The target is a bacterial RHS repeat-associated core domain-containing protein.

Target sequence: MGGINPFGYVSNPAKYIDPLGLCDTVTVFRVQGGVPPNASRLRITVDDFGNPHIQPGTLNVSIGDISHAEYFRSLRGGDAEIVSFDIPKWMADFIDESSIPQKFYNSNPLNQGGLAPKIVDITTPGKSYELPSIWGQWLEEVAIPGTGTIN

Starting nanobody (both chains numbered sequentially): DVQLVESGGGSVQAGGSLRLSCAASGRTSSYYLMAWFRQAPGKEREFVVAILPYASWTSYADSVKGRFTISVDNAKDTVYLQMNSLKPEDTAVYYCAAGSALFFAADRFKYWGLGTQVTVSS

The predicted pose of the binder on its target:
């Protein structure tokens, strides 16, 4: 069920955005590419308008803190990149409030049939999530237009 | 500090239609997910449908797919439930709920309306 909002990243931006036009946003980061065995797929692309496109499937991202992505880029080599884009803060909060620990995920009664995001491995720098595929679709839908970058 | 007020309930014969409304007020920035639940006498509240008003996502319980349609008017902070092809099994008190996390279980929703009765006679 997609595409009922023809106006971009939010259907009512005034509800979750500062009325004076200053938006509360958060940046999503993903490290991708690199050289095997430490490579990952280029799951997020950025088009000529600066908008992200996210392929289906489980997606690992960092939200609000680049340090986890920088750590893993340092391990990969080759053409590893960090792709980023901005989302409204409400989506970041929704992800965080829905998330549960990766450890013992399958037996956790809060996993919502596998739809709950996973908080990944706290022993590495930064905080990252492993998102079930539907969350990637939502990130793409609510992404702030023109904010995608690749470094 | 969120209030949810349901309306549109009533009695109808099997095969008929009703449209429920849920008007939200107060600090509506405190939730991101809206849902309808229903409760028949002597049963637990059961999930009917959920919507993420600021994204293109809905999820329906199998028992209502193809018959019920949820929609939203974000300018009015109001969610609608169009119920078509009603069956006696749809008889229940229907509750609007709102929450800040993706859960389908009733005990995980923070805000609830008082409910509106739907009665479907055969």
């Amino acid at each position: 069920m997609g595409g009922i909002n023809p106006f971009g990243y939010v259907s009512n931006p005034a509800k979750y955005i500062d009325p004076l036009g200053l938006c509360d946003t958060v940046t999503v980061f993903r490290v991708q590419g690199g050289v095997p065995p430490n490579a990952s797929r280029l799951r997020i692309t950025v088009d000529d308008f600066g908008n992200p496109h996210i392929q289906p499937g489980t997606l690992n991202v960092s939200i609000g803190d680049i340090s986890h992505a920088e750590y893993f880029r340092s391990l990969r080599g080759g053409d590893a990149e960090i792709v980023s884009f901005d989302i409204p803060k409400w989506m970041a909060d929704f992800i965080d409030e829905s998330s549960i620990p990766q450890k013992f995920y399958n037996s956790n009664p809060l996993n919502q049939g596998g739809l709950a995001p996973k908080i990944v491995d706290i022993t590495t720098p930064g905080k990252s999530y492993e998102l079930p595929s539907i969350w990637g679709q939502w990130l793409e839908e609510v992404a702030i237009p023109g904010t995608g970058t690749i470094n | 500090d969120v209030q949810l007020v349901e309306s549109g309930g009533g009695s109808v014969q099997a095969g008929g239609s009703l449209r429920l409304s849920c008007a939200a007020s107060g600090r509506t920035s405190s939730y991101y997910l809206m849902a309808w639940f229903r409760q028949a006498p002597g049963k637990e509240r059961e999930f009917v449908v959920a919507i993420l008003p600021y994204a293109s996502w809905t999820s329906y319980a199998d028992s209502v797919k193809g018959r019920f349609t949820i929609s939203v008017d974000n300018a009015k902070d109001t969610v609608y439930l169009q119920m078509n092809s009603l069956k006696p099994e749809d008889t229940a008190v229907y509750y609007c709920a709102a929450g800040s996390a993706l859960f389908f279980a009733a005990d995980r929703f923070k805000y609830w309306g008082l409910g509106t009765q739907v009665t479907v006679s055969s």

All structures and binding outcomes here are predictions, with no measured affinities behind them.

## Mutant 1: positions 32 and 55

Changing the binder's tyrosine 32 to phenylalanine and alanine 55 to tyrosine is predicted to weaken binding greatly. Originally, Tyr32 in CDR1 rests against target Trp90, Asp93 and Phe94, while Ala55 in CDR2 grazes target Trp138 and Glu141. The mutant has no reliable pose, so lost hydroxyl and added bulk both remain suspects.

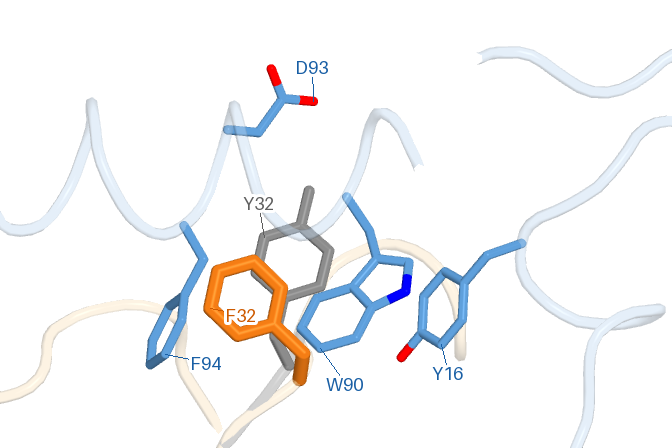
Tyrosine 32 to phenylalanine, overlaid on the earlier pose near target Trp90, Asp93 and Phe94, with the old side chain gray, the new orange and target residues blue. Here and below, any dashes link polar atoms that lie close in one sampled model; a bond that most other predictions lack is treated as absent in the text.

## Mutant 2: position 102

Leucine 102 to tyrosine, in CDR3, is also predicted to weaken binding sharply. The leucine nestles among target Phe94, Leu115, Trp135 and Trp138, and its backbone hydrogen-bonds to target Ser98. No convincing pose emerges with tyrosine, whose polar-tipped ring may not fit this hydrophobic pocket.

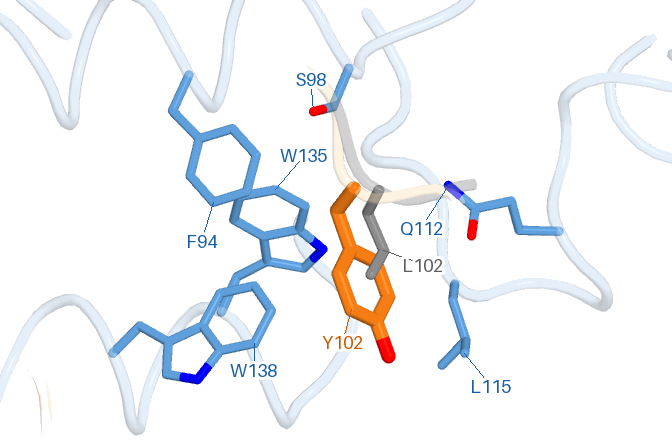
Leucine 102 to tyrosine, with target Phe94, Leu115, Trp135 and Trp138.

## Mutant 3: position 54

Tyrosine 54 to arginine, in CDR2, is predicted to strengthen binding. Tyrosine touches target Lys15 and Trp90, whereas arginine keeps only Trp90. A positive charge can interact favorably with a tryptophan ring, which may explain the gain. Arg54 is carried forward.

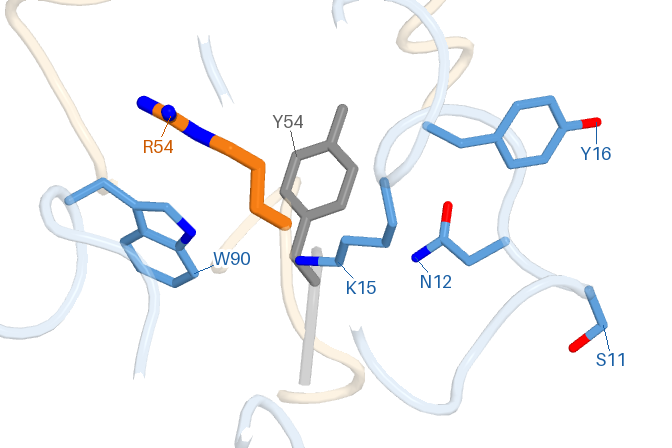
Tyrosine 54 to arginine, with target Lys15 and Trp90.

## Mutant 4: position 53

Proline 53 to threonine leaves predicted binding essentially unchanged. The pose moves, but neither residue makes lasting contact with the target from this CDR2 position. Proline stays.

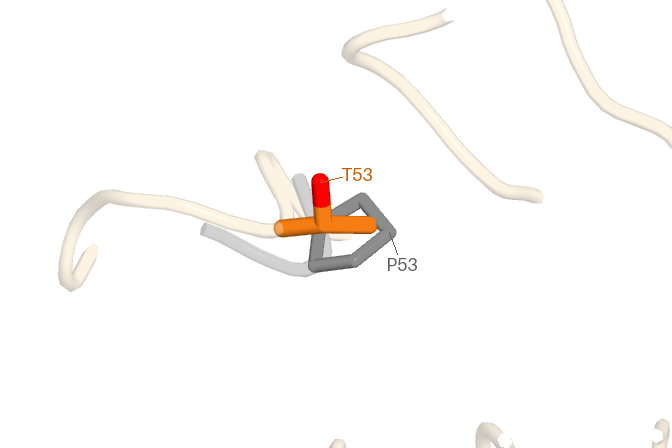
Proline 53 to threonine, with no target residue close enough to draw.

## Mutant 5: positions 100 and 102

Together, serine 100 to leucine and leucine 102 to tyrosine are predicted to weaken binding severely. Either residue at CDR3 position 100 only brushes the target helix around Glu97. Tyr102 gives up the aromatic pocket and the Ser98 bond, lying against target Gln112 and Leu115.

In the shifted pose, binder Tyr32 gains a hydrogen bond to target Glu97, but binder Phe103 loses target Leu110 and Gln112. Given mutant 2, Tyr102 could account for the drop.

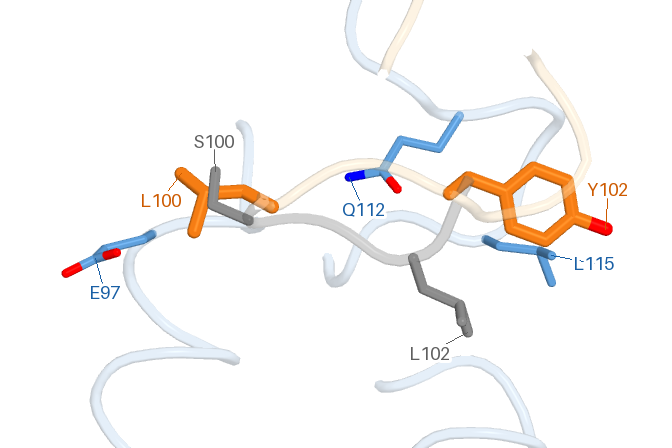
Serine 100 to leucine and leucine 102 to tyrosine, overlaid on the new pose, with target Glu97, Gln112 and Leu115.

## Mutant 6: position 102

Leucine 102 to tyrosine alone, now with Arg54 present, is predicted to weaken binding drastically. The nanobody docks differently, with Tyr102 against target loop residues Leu110 and Gln112. Leucine's pocket contacts and backbone bond are gone, again suggesting that the ring does not fit.

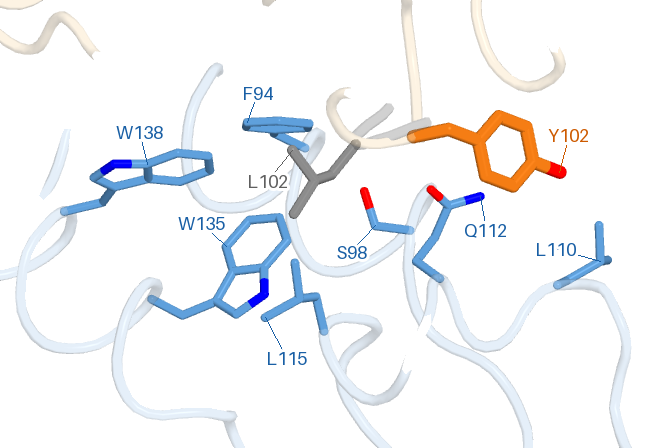
Leucine 102 to tyrosine, with target Phe94, Leu110, Gln112 and Trp138.

## Mutant 7: positions 104 and 108

With phenylalanine 104 to leucine and arginine 108 to tyrosine, both in CDR3, predicted binding holds about level. Leu104 retains the hydrogen bond to target Gln112, which uses the binder's backbone and needs no ring. Tyr108 leans on target Leu110 as arginine does. The pose shifts and binder Phe103 picks up target Ser98, but neither change is kept.

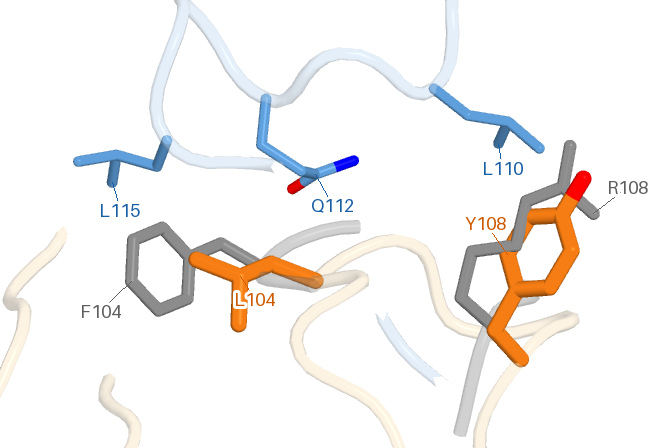
Phenylalanine 104 to leucine and arginine 108 to tyrosine, with target Leu110, Gln112 and Leu115.

## Mutant 8: positions 55 and 56

Alanine 55 to valine with serine 56 to proline is predicted to strengthen binding. Where alanine just skims target Glu141, valine packs against target Trp138. Proline trades serine's hydrogen bonds to Glu141 for packing against it, and binder Phe103 reaches target Ser98 as the pose adjusts.

Better hydrophobic coverage and a stiffer CDR2 may outweigh the lost bonds, though neither change is tested alone. Both join the best design so far.

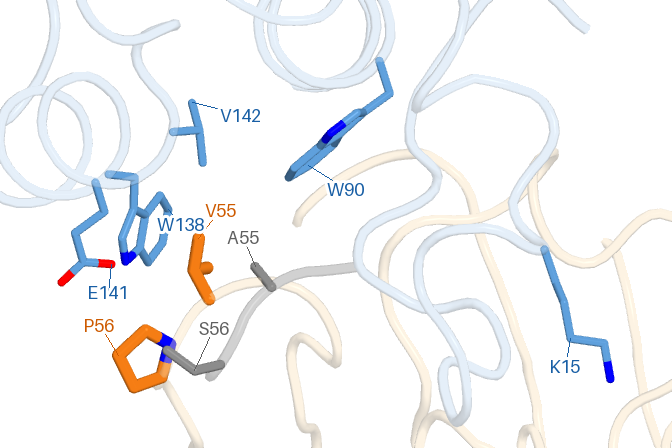
Alanine 55 to valine and serine 56 to proline, with target Trp138 and Glu141.

## Mutant 9: positions 54 and 108

Combining arginine 54 to tryptophan with arginine 108 to isoleucine is predicted to weaken binding greatly. Beforehand, Arg54 lies against target Trp90 and Arg108 has no stable contact. Losing the charge beside Trp90 could matter, but without a dependable pose the cause stays open.

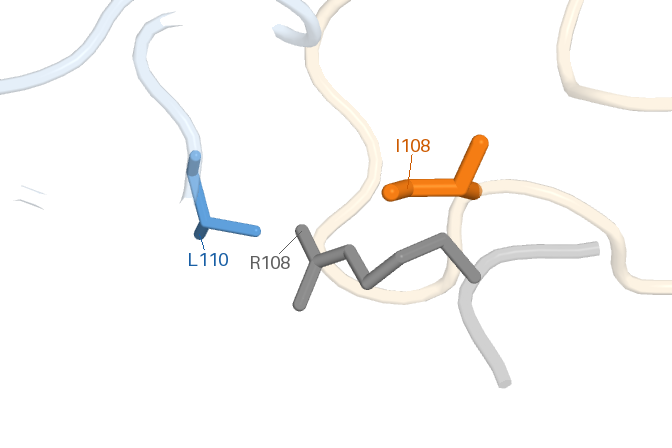
Arginine 108 to isoleucine, overlaid on the earlier pose near target Leu110.

## Mutant 10: position 54

Reverting arginine 54 to tyrosine is predicted to weaken binding. Both side chains touch target Trp90, so contacts alone do not explain the difference. The result mirrors mutant 3 and fits a preference for positive charge here. Arginine stays.

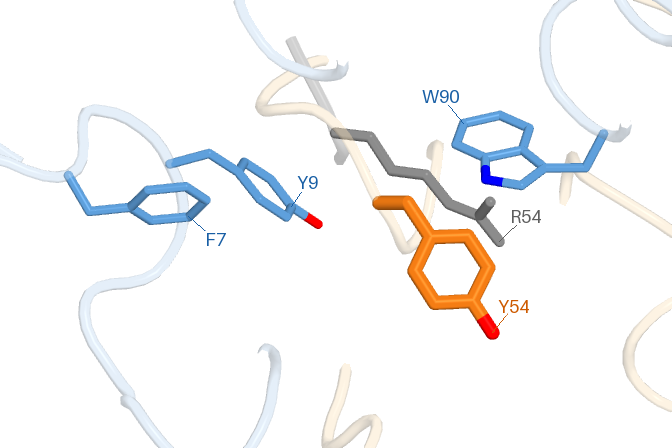
Arginine 54 to tyrosine, with target Phe7, Tyr9 and Trp90.

## Mutant 11: positions 53 and 108

Proline 53 to tyrosine plus arginine 108 to aspartate is predicted to weaken binding sharply. Neither original residue consistently touches the target, and the mutant cannot be placed reliably, so contacts offer no explanation. Bulk or charge reversal might disturb the nanobody's own loops.

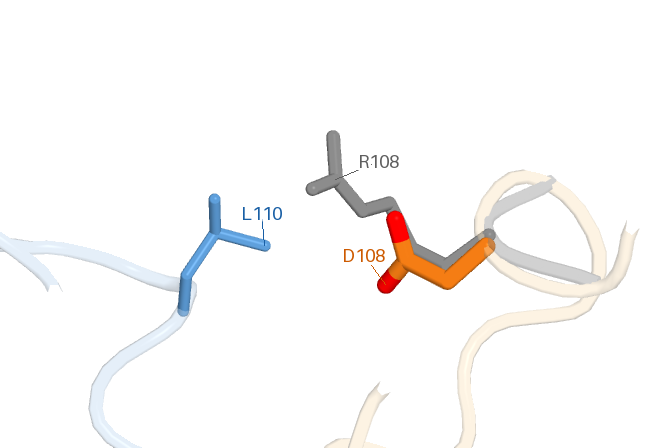
Arginine 108 to aspartate, overlaid on the earlier pose near target Leu110.

## Mutant 12: position 53

Retried beside Val55 and Pro56, proline 53 to threonine makes little difference to predicted binding. The position still has no regular target partner, although binder Tyr32 loses touch with target Asp93. The change is not adopted.

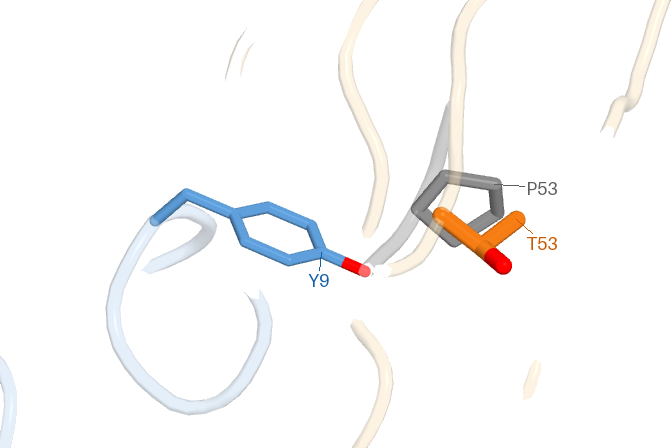
Proline 53 to threonine, overlaid on the new pose near target Tyr9.

## Mutant 13: positions 55 and 102

Valine 55 to isoleucine with leucine 102 to aspartate is predicted to weaken binding severely. Beforehand, Val55 meets target Trp138, and Leu102 sits among target Phe94, Trp135 and Trp138. The mutant yields no trustworthy pose. Burying a charge among those rings would probably be costly, though isoleucine may contribute too.

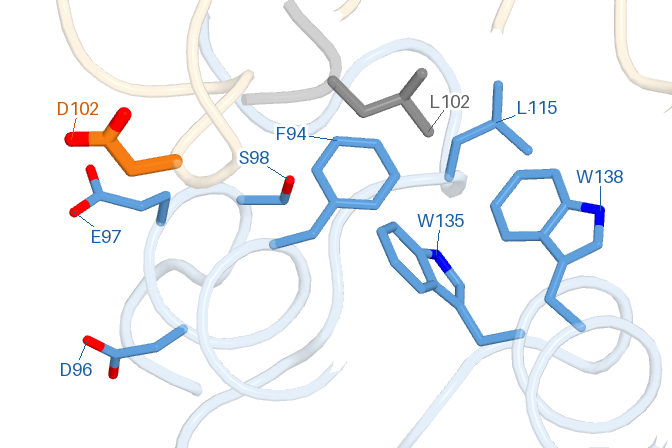
Leucine 102 to aspartate, overlaid on the earlier pose among target Phe94, Trp135 and Trp138.

## Mutant 14: positions 53 and 104

Pairing proline 53 to threonine with phenylalanine 104 to leucine is predicted to strengthen binding. Thr53 stays off the target, and Leu104 preserves the backbone bond to target Gln112. Elsewhere, binder Pro56 gains a backbone hydrogen bond to target Trp138 and binder Trp57 reaches target Leu115, while binder Tyr32 loses target Asp93.

Threonine alone has little effect, so Leu104 or the combination may let CDR2 settle more closely. Both changes are kept.

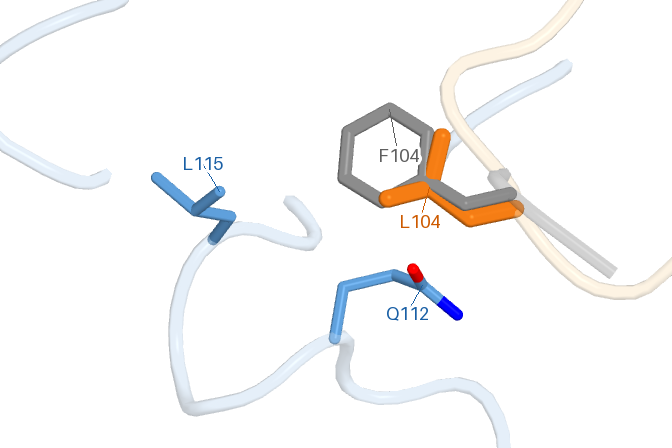
Phenylalanine 104 to leucine, with target Gln112 and Leu115.

## Mutant 15: positions 32 and 54

Tyrosine 32 to phenylalanine together with arginine 54 to leucine is predicted to weaken binding. Position 32 still meets target Trp90 and Phe94, and position 54 still meets Trp90, so contacts do not explain the decline. Losing arginine's charge would fit earlier results, but the missing hydroxyl may also count. Neither change is kept.

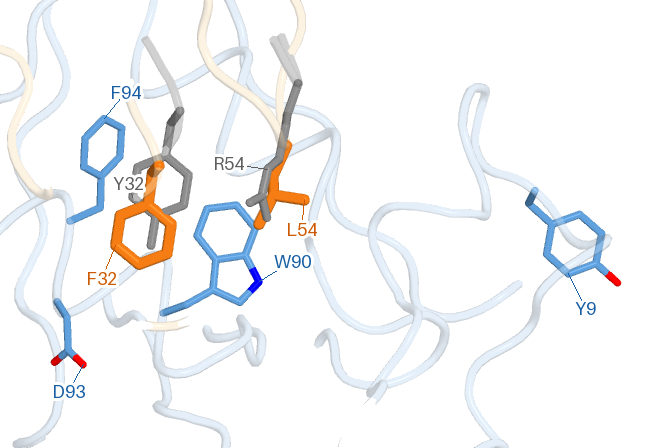
Tyrosine 32 to phenylalanine and arginine 54 to leucine, with target Trp90 and Phe94.

## What this target wants

The best design overall is mutant 14, carrying Thr53, Arg54, Val55, Pro56 and Leu104. It has a confidently modelled interface and is predicted to bind far more strongly than the starting nanobody.

Final sequence: DVQLVESGGGSVQAGGSLRLSCAASGRTSSYYLMAWFRQAPGKEREFVVAILTRVPWTSYADSVKGRFTISVDNAKDTVYLQMNSLKPEDTAVYYCAAGSALFLAADRFKYWGLGTQVTVSS

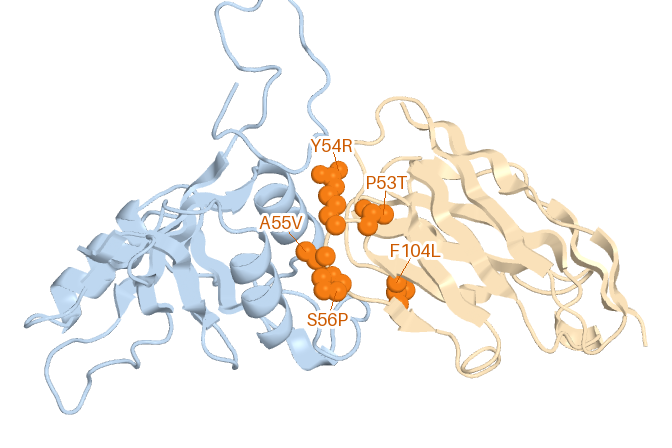
The final complex, with the target pale blue, the binder pale orange and changed side chains as orange spheres.

The predictions favor hydrophobic coverage of the target's aromatic helical surface. Binder Leu102 fits among target Phe94, Trp135 and Trp138, supported by binder Leu52, Trp57 and the compact Val55 and Pro56 pair around Trp138. Beside target Trp90, they favor positively charged Arg54, with binder Tyr32 spanning Trp90 and Phe94.

In CDR3, small Ser100 hydrogen-bonds to target Glu97, and aromatic Phe103 covers target Ile100, Leu110 and Gln112. The backbones of Leu102 and Leu104 bond to target Ser98 and Gln112, respectively, with leucine favored at 104 alongside Thr53.

The clearest things to avoid are tyrosine at 102 and a return to tyrosine at 54. Aspartate at 102, other uncharged residues at 54, phenylalanine at 32, bulk at 53 or 55, and isoleucine or aspartate at 108 are also suspect, though that evidence comes only from paired changes.